Researcher: The target is a helix-turn-helix protein from Mycolicibacterium: MVRVPLSPEQIRAGQRLGALIRTARAGRAPDEIARAAGISPETLRKIEVGRMPSPSFGTVVGLCEALGLPLQQAVEVWRGDGDEQIAI

The starting nanobody, numbered sequentially along its chain, is: QVQLQESGGGLVQAGGSLRLSCAASEHTFTILVTGWFRQAPGKEREFVAAINWIFDRTYYADSVKGRFTISRDNAKRTQYLQMSSLKPEDTAVYYCAARRSALRRVTEETVDYWGQGTQVTVSS

Modeller: All structures and binding effects here come from computation, not measurement.

Researcher: The first step makes the binder replacements F29M and L103W. Phe29 in CDR1 rests on target Pro70, and Leu103 in CDR3 grazes target Gly82, Asp83 and Ile86. What happens?

Modeller: Predicted binding is essentially unchanged. Met29 keeps the proline contact, and Trp103 lies against target Val77, Gly80 and Asp83 without evident benefit. The starting design remains the template.

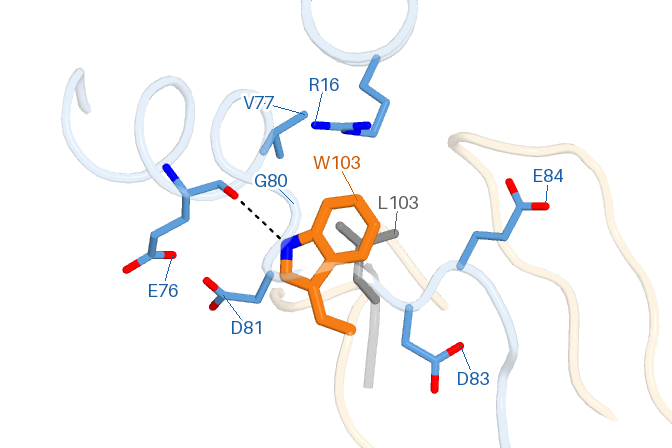
L103W near target Val77, Gly80 and Asp83, with the old side chain gray, the new one orange and target residues blue. In every panel, a dashed line is a polar contact in that particular model; the text follows the consensus of the predictions, so the two can differ.

Researcher: What about F29R with T30R? Beside Phe29, binder Thr30 packs against target Thr23 and Ala24, and its backbone hydrogen-bonds to target Gln73.

Modeller: The predicted effect is strongly negative, and no reliable pose emerges. Two long, positive side chains may suit this largely nonpolar patch poorly, especially near target Arg28.

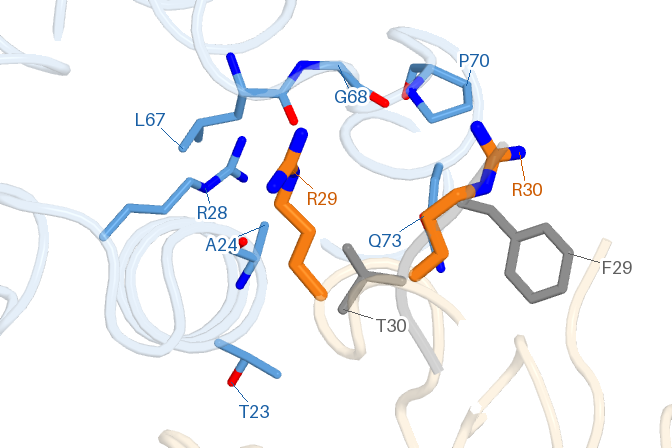
F29R and T30R laid onto the template's pose, near target Ala24, Arg28 and Pro70.

Researcher: And F29Y with R57G? Phe29 sits on target Pro70, while Arg57 in CDR2 brushes target Glu84.

Modeller: Predicted binding stays about level. Tyr29 moves to target Ala24, Ala26 and Arg28, and Gly57 makes no lasting contact. The ring apparently has an alternative resting place.

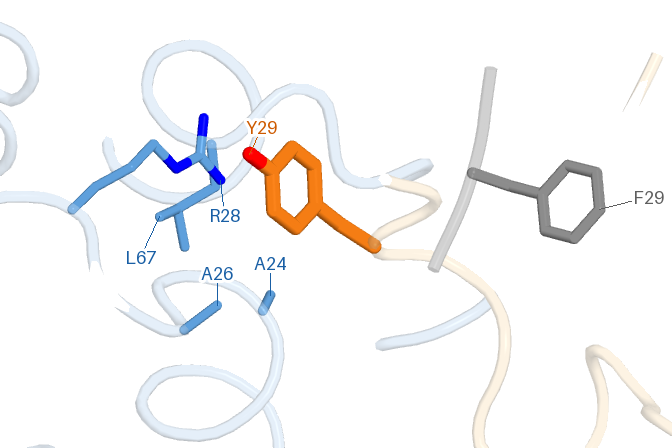
F29Y near target Ala24, Ala26 and Arg28, with the old binder laid onto the new pose.

Researcher: Next come T28S and F29I. Binder Thr28 skims target Gly68 and Pro70, the proline under Phe29.

Modeller: The predicted effect is neutral. Ser28 remains peripheral, and Ile29 only grazes target Pro70 and Gln73, so a ring at 29 seems dispensable.

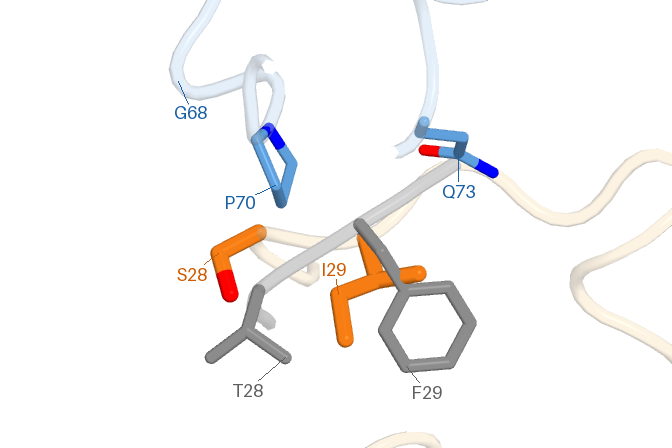
T28S and F29I near target Gly68, Pro70 and Gln73.

Researcher: How about T30S with L32F? Thr30 meets target Thr23, Ala24 and Gln73; Leu32, also in CDR1, lightly touches target Leu20, Gln73 and Val77.

Modeller: Again, predicted binding hardly changes. Ser30 loses the packing and backbone hydrogen bond, while Phe32 spreads across target Leu20, Thr23, Ala24, Leu69 and Gln73. The ring may compensate for what serine gives up.

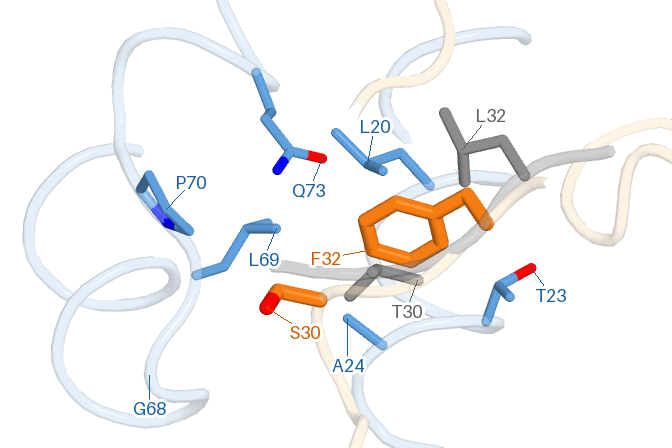
T30S and L32F near target Leu20, Thr23, Ala24 and Leu69.

Researcher: And L32I with R57M? Binder Leu32 grazes target Leu20, Gln73 and Val77, and Arg57 grazes target Glu84.

Modeller: This pair is predicted to impair binding. Ile32 packs against target Leu20, and Met57 finds no stable partner. Losing Arg57 is tolerated alongside F29Y, so isoleucine's branched shape may be responsible, though the contacts don't show how.

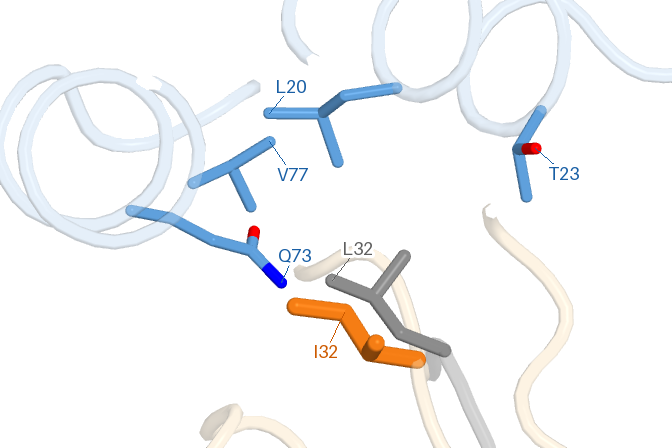
L32I near target Leu20, Gln73 and Val77.

Researcher: What of Y59N and R105Y? Tyr59 in CDR2 lies on target Ile86, and Arg105 in CDR3 brushes Ile86 and Ala87.

Modeller: Predicted binding is about the same. Asn59 keeps the packing and hydrogen-bonds to the backbone of target Ile86, while Tyr105 rests on target Gln85 and Ala87. The target's tail seems to accept varied partners.

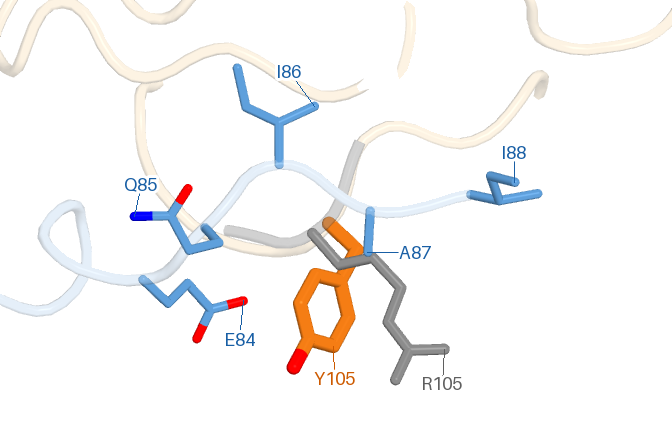
R105Y near target Gln85, Ile86 and Ala87.

Researcher: Take T28G with T30V. Binder Thr28 skims target Gly68 and Pro70; Thr30 packs on target Thr23 and Ala24 and bonds to Gln73.

Modeller: The pair is predicted to improve binding and becomes the template. Gly28 stays peripheral. Val30 keeps the backbone hydrogen bond and nestles against target Ala24 and Leu69. Exchanging a hydroxyl for a methyl plausibly suits these nonpolar neighbours, though glycine's flexibility could also contribute.

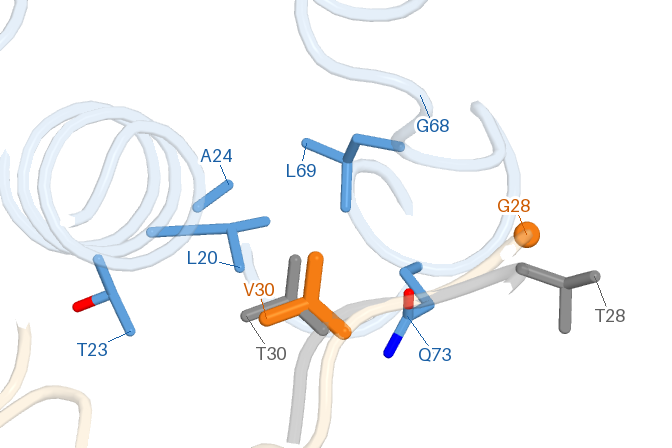
T28G and T30V near target Ala24, Gly68, Leu69 and Gln73.

Researcher: Now W53Y and L103Q? In this template, Trp53 in CDR2 only grazes target Thr23, and Leu103 lies against target Glu76.

Modeller: The predicted effect is positive, so both replacements join the template. Tyr53 packs onto target Thr23, and Gln103 onto target Gly80 and Asp81. Binder Phe29, Leu32 and Ile54 also gain contacts. The smaller ring may seat better, and glutamine may suit the acidic surroundings, but their effects can't be separated.

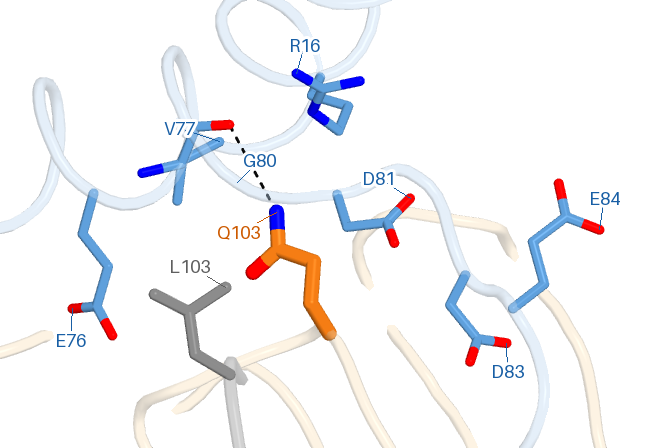
L103Q near target Glu76, Gly80 and Asp81.

Researcher: What follows from F29T and Y53L? Binder Phe29 now covers target Pro70 and Gln73, and Tyr53 rests on target Thr23.

Modeller: Predicted binding is reduced. Thr29 makes only glancing contact with its two partners, while Leu53 still meets target Thr23. Threonine may offer too little nonpolar surface, or leucine may substitute poorly for tyrosine.

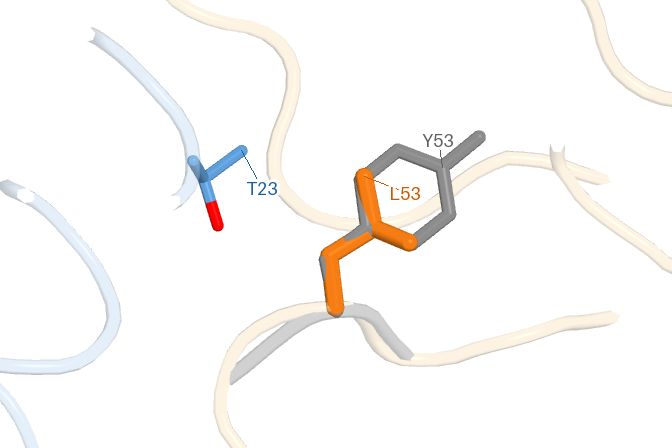
Y53L beside target Thr23.

Researcher: And Y59F with R104I? Binder Tyr59 packs on target Ile86 and now hydrogen-bonds to the backbone of target Glu84. Arg104 in CDR3 brushes target Asp83 and Gln85.

Modeller: The variant underperforms in silico. Phe59 keeps the packing but loses the hydrogen bond. Ile104 presses on target Asp83 and Gln85, and binder Gln103 leaves target Gly80. Removing a hydroxyl and a positive charge probably suits this acidic stretch poorly.

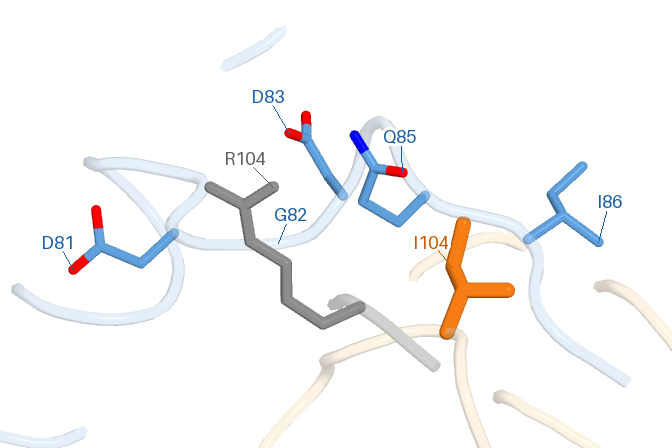
R104I near target Asp81, Asp83 and Gln85.

Researcher: Consider V30S with F55A. Binder Val30 contacts target Thr23, Ala24, Leu69 and Gln73, and Phe55 in CDR2 lies against target Arg16 and Glu84.

Modeller: This is predicted to diminish binding sharply, leaving no trustworthy pose. Both replacements probably strip away useful packing. Ser30 is tolerated alongside L32F, which casts suspicion on losing Phe55, although nothing here compensates for the valine either.

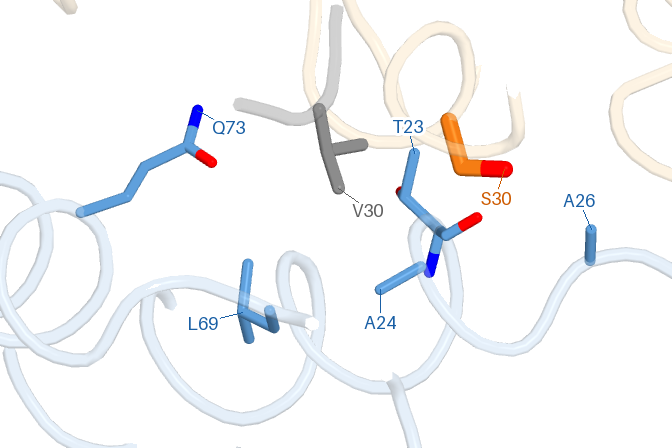
V30S laid onto the template's pose, near target Thr23, Ala24 and Leu69.

Researcher: How do I54Y and R104Y fare? Ile54 in CDR2 packs against target Arg16, Ala19 and Leu20, while Arg104 skims target Asp83 and Gln85.

Modeller: They underperform badly in silico. Tyr54 hydrogen-bonds to target Thr23 but leaves Arg16, and binder Tyr53 loses its packing on Thr23. Tyr104 only grazes target Gln85. The bulky ring at 54 may disturb the fit against the helix, and losing Arg104's charge could add to the cost.

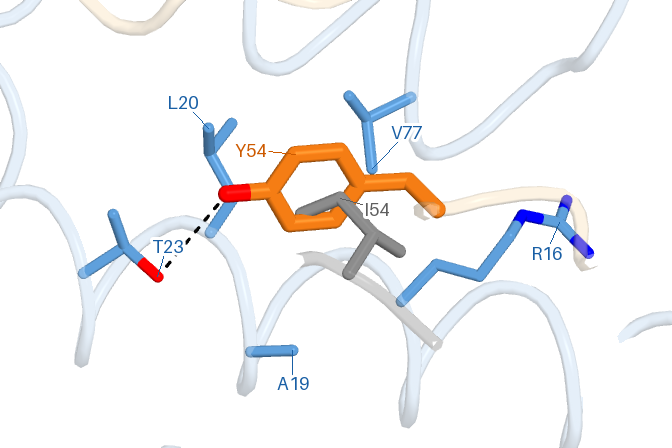
I54Y near target Arg16, Ala19, Leu20 and Thr23.

Researcher: What about D56E and R105A? Asp56 in CDR2 just reaches target Arg22, and Arg105 brushes target Gln85, Ile86 and Ala87.

Modeller: The predicted effect is roughly neutral, so the template stands. The longer Glu56 forms a salt bridge with target Arg22, and Ala105 rests on target Gln85. Competition from water may limit the bridge's value.

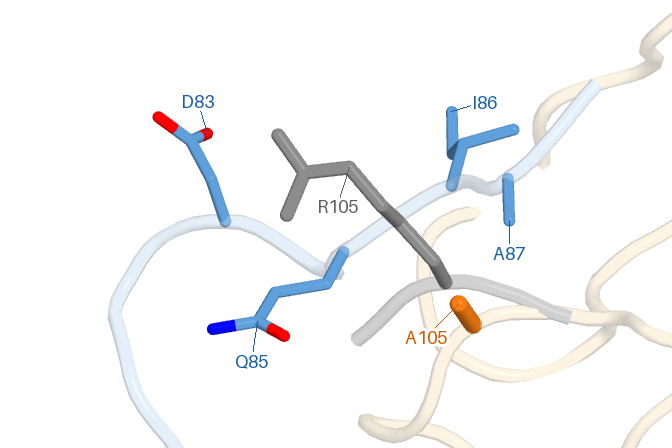
R105A near target Gln85, Ile86 and Ala87.

Researcher: And V33I with Y53F? Val33 in CDR1 grazes target Ile86, and Tyr53 sits on target Thr23.

Modeller: Predicted binding is greatly reduced. Ile33 has no persistent target contact, Phe53 still meets target Thr23, and binder Leu32 leaves target Leu20. These shifts hardly explain so large a drop. Tyr53's hydroxyl may matter, or the larger Ile33 may disturb the binder's loops.

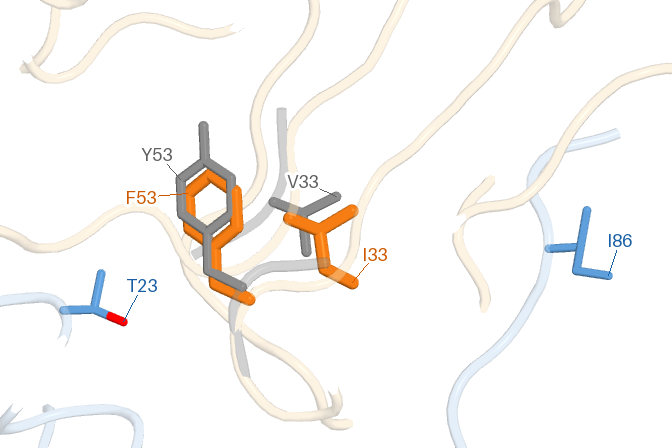
V33I and Y53F with target Thr23 and Ile86.

Researcher: What do R100T and A102I do in CDR3? Arg100 forms a salt bridge with target Glu76 and a backbone hydrogen bond to target Gln73. Ala102 has no consistent contact.

Modeller: They are predicted to boost binding, and both enter the template. Thr100 gives up the salt bridge but keeps the backbone bond, and Ile102 lightly touches target Arg16, Val77, Gly82 and Asp83. Isoleucine may fill spare space, though such faint contacts leave the cause uncertain.

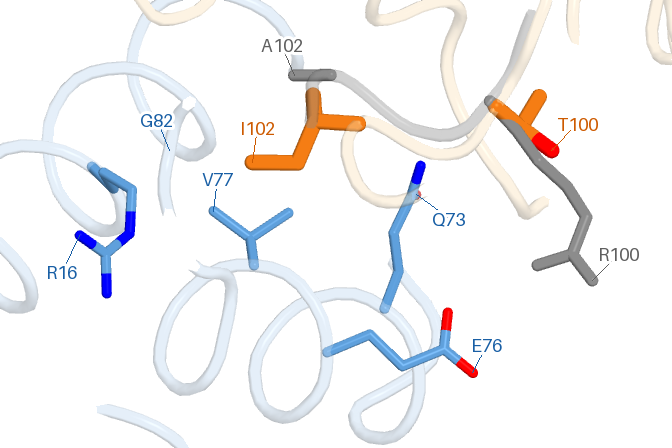
R100T and A102I near target Arg16, Gln73, Glu76 and Val77.

Researcher: Which design is best overall?

Modeller: The one carrying T28G, T30V, W53Y, R100T, A102I and L103Q. It far outperforms the start in silico, with a confidently modelled interface. Its sequence is: QVQLQESGGGLVQAGGSLRLSCAASEHGFVILVTGWFRQAPGKEREFVAAINYIFDRTYYADSVKGRFTISRDNAKRTQYLQMSSLKPEDTAVYYCAARTSIQRRVTEETVDYWGQGTQVTVSS

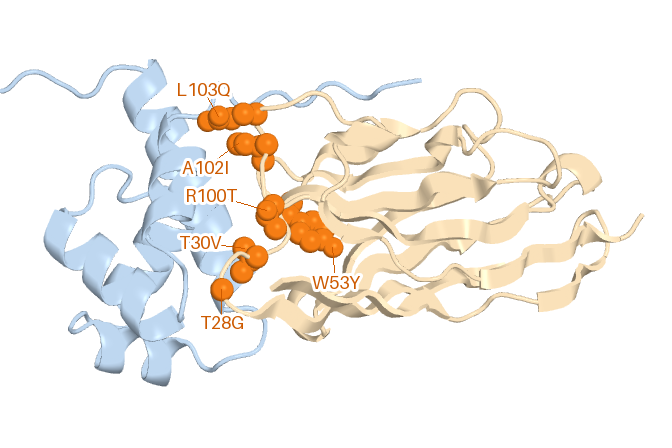
The final complex, with the target pale blue, the binder pale orange and side chains that differ from the start as orange spheres.

Researcher: So what does this target want from a binder?

Modeller: The replacements all come in pairs, so individual preferences are inferences. The predictions favor compact, nonpolar Val30 against target Ala24 and Leu69, beside a sizeable, uncharged residue at 29 near target Pro70. In CDR2, they favor Tyr53 on target Thr23, Ile54 on target Arg16, Ala19 and Leu20, and Phe55 on Arg16.

The binder's backbone at 30 and 100 hydrogen-bonds to target Gln73. Framework Asn74 and Arg77 bond to the target's backbone at Arg22 and Ala24, while binder Phe47 and Val106 hold the target's tail at Ile88 and Ala87. Near the acidic stretch, the predictions favor polar groups on binder Tyr59, Gln103 and Arg104, with the Thr100 and Ile102 pair close by.

They disfavor arginines at 29 and 30 together, shrinking 30 and 55 together, and the pairs that put isoleucine at 32 or 33, remove Tyr53, enlarge Ile54 or replace Arg104. Close nonpolar fit and backbone hydrogen bonds appear to matter more than salt bridges.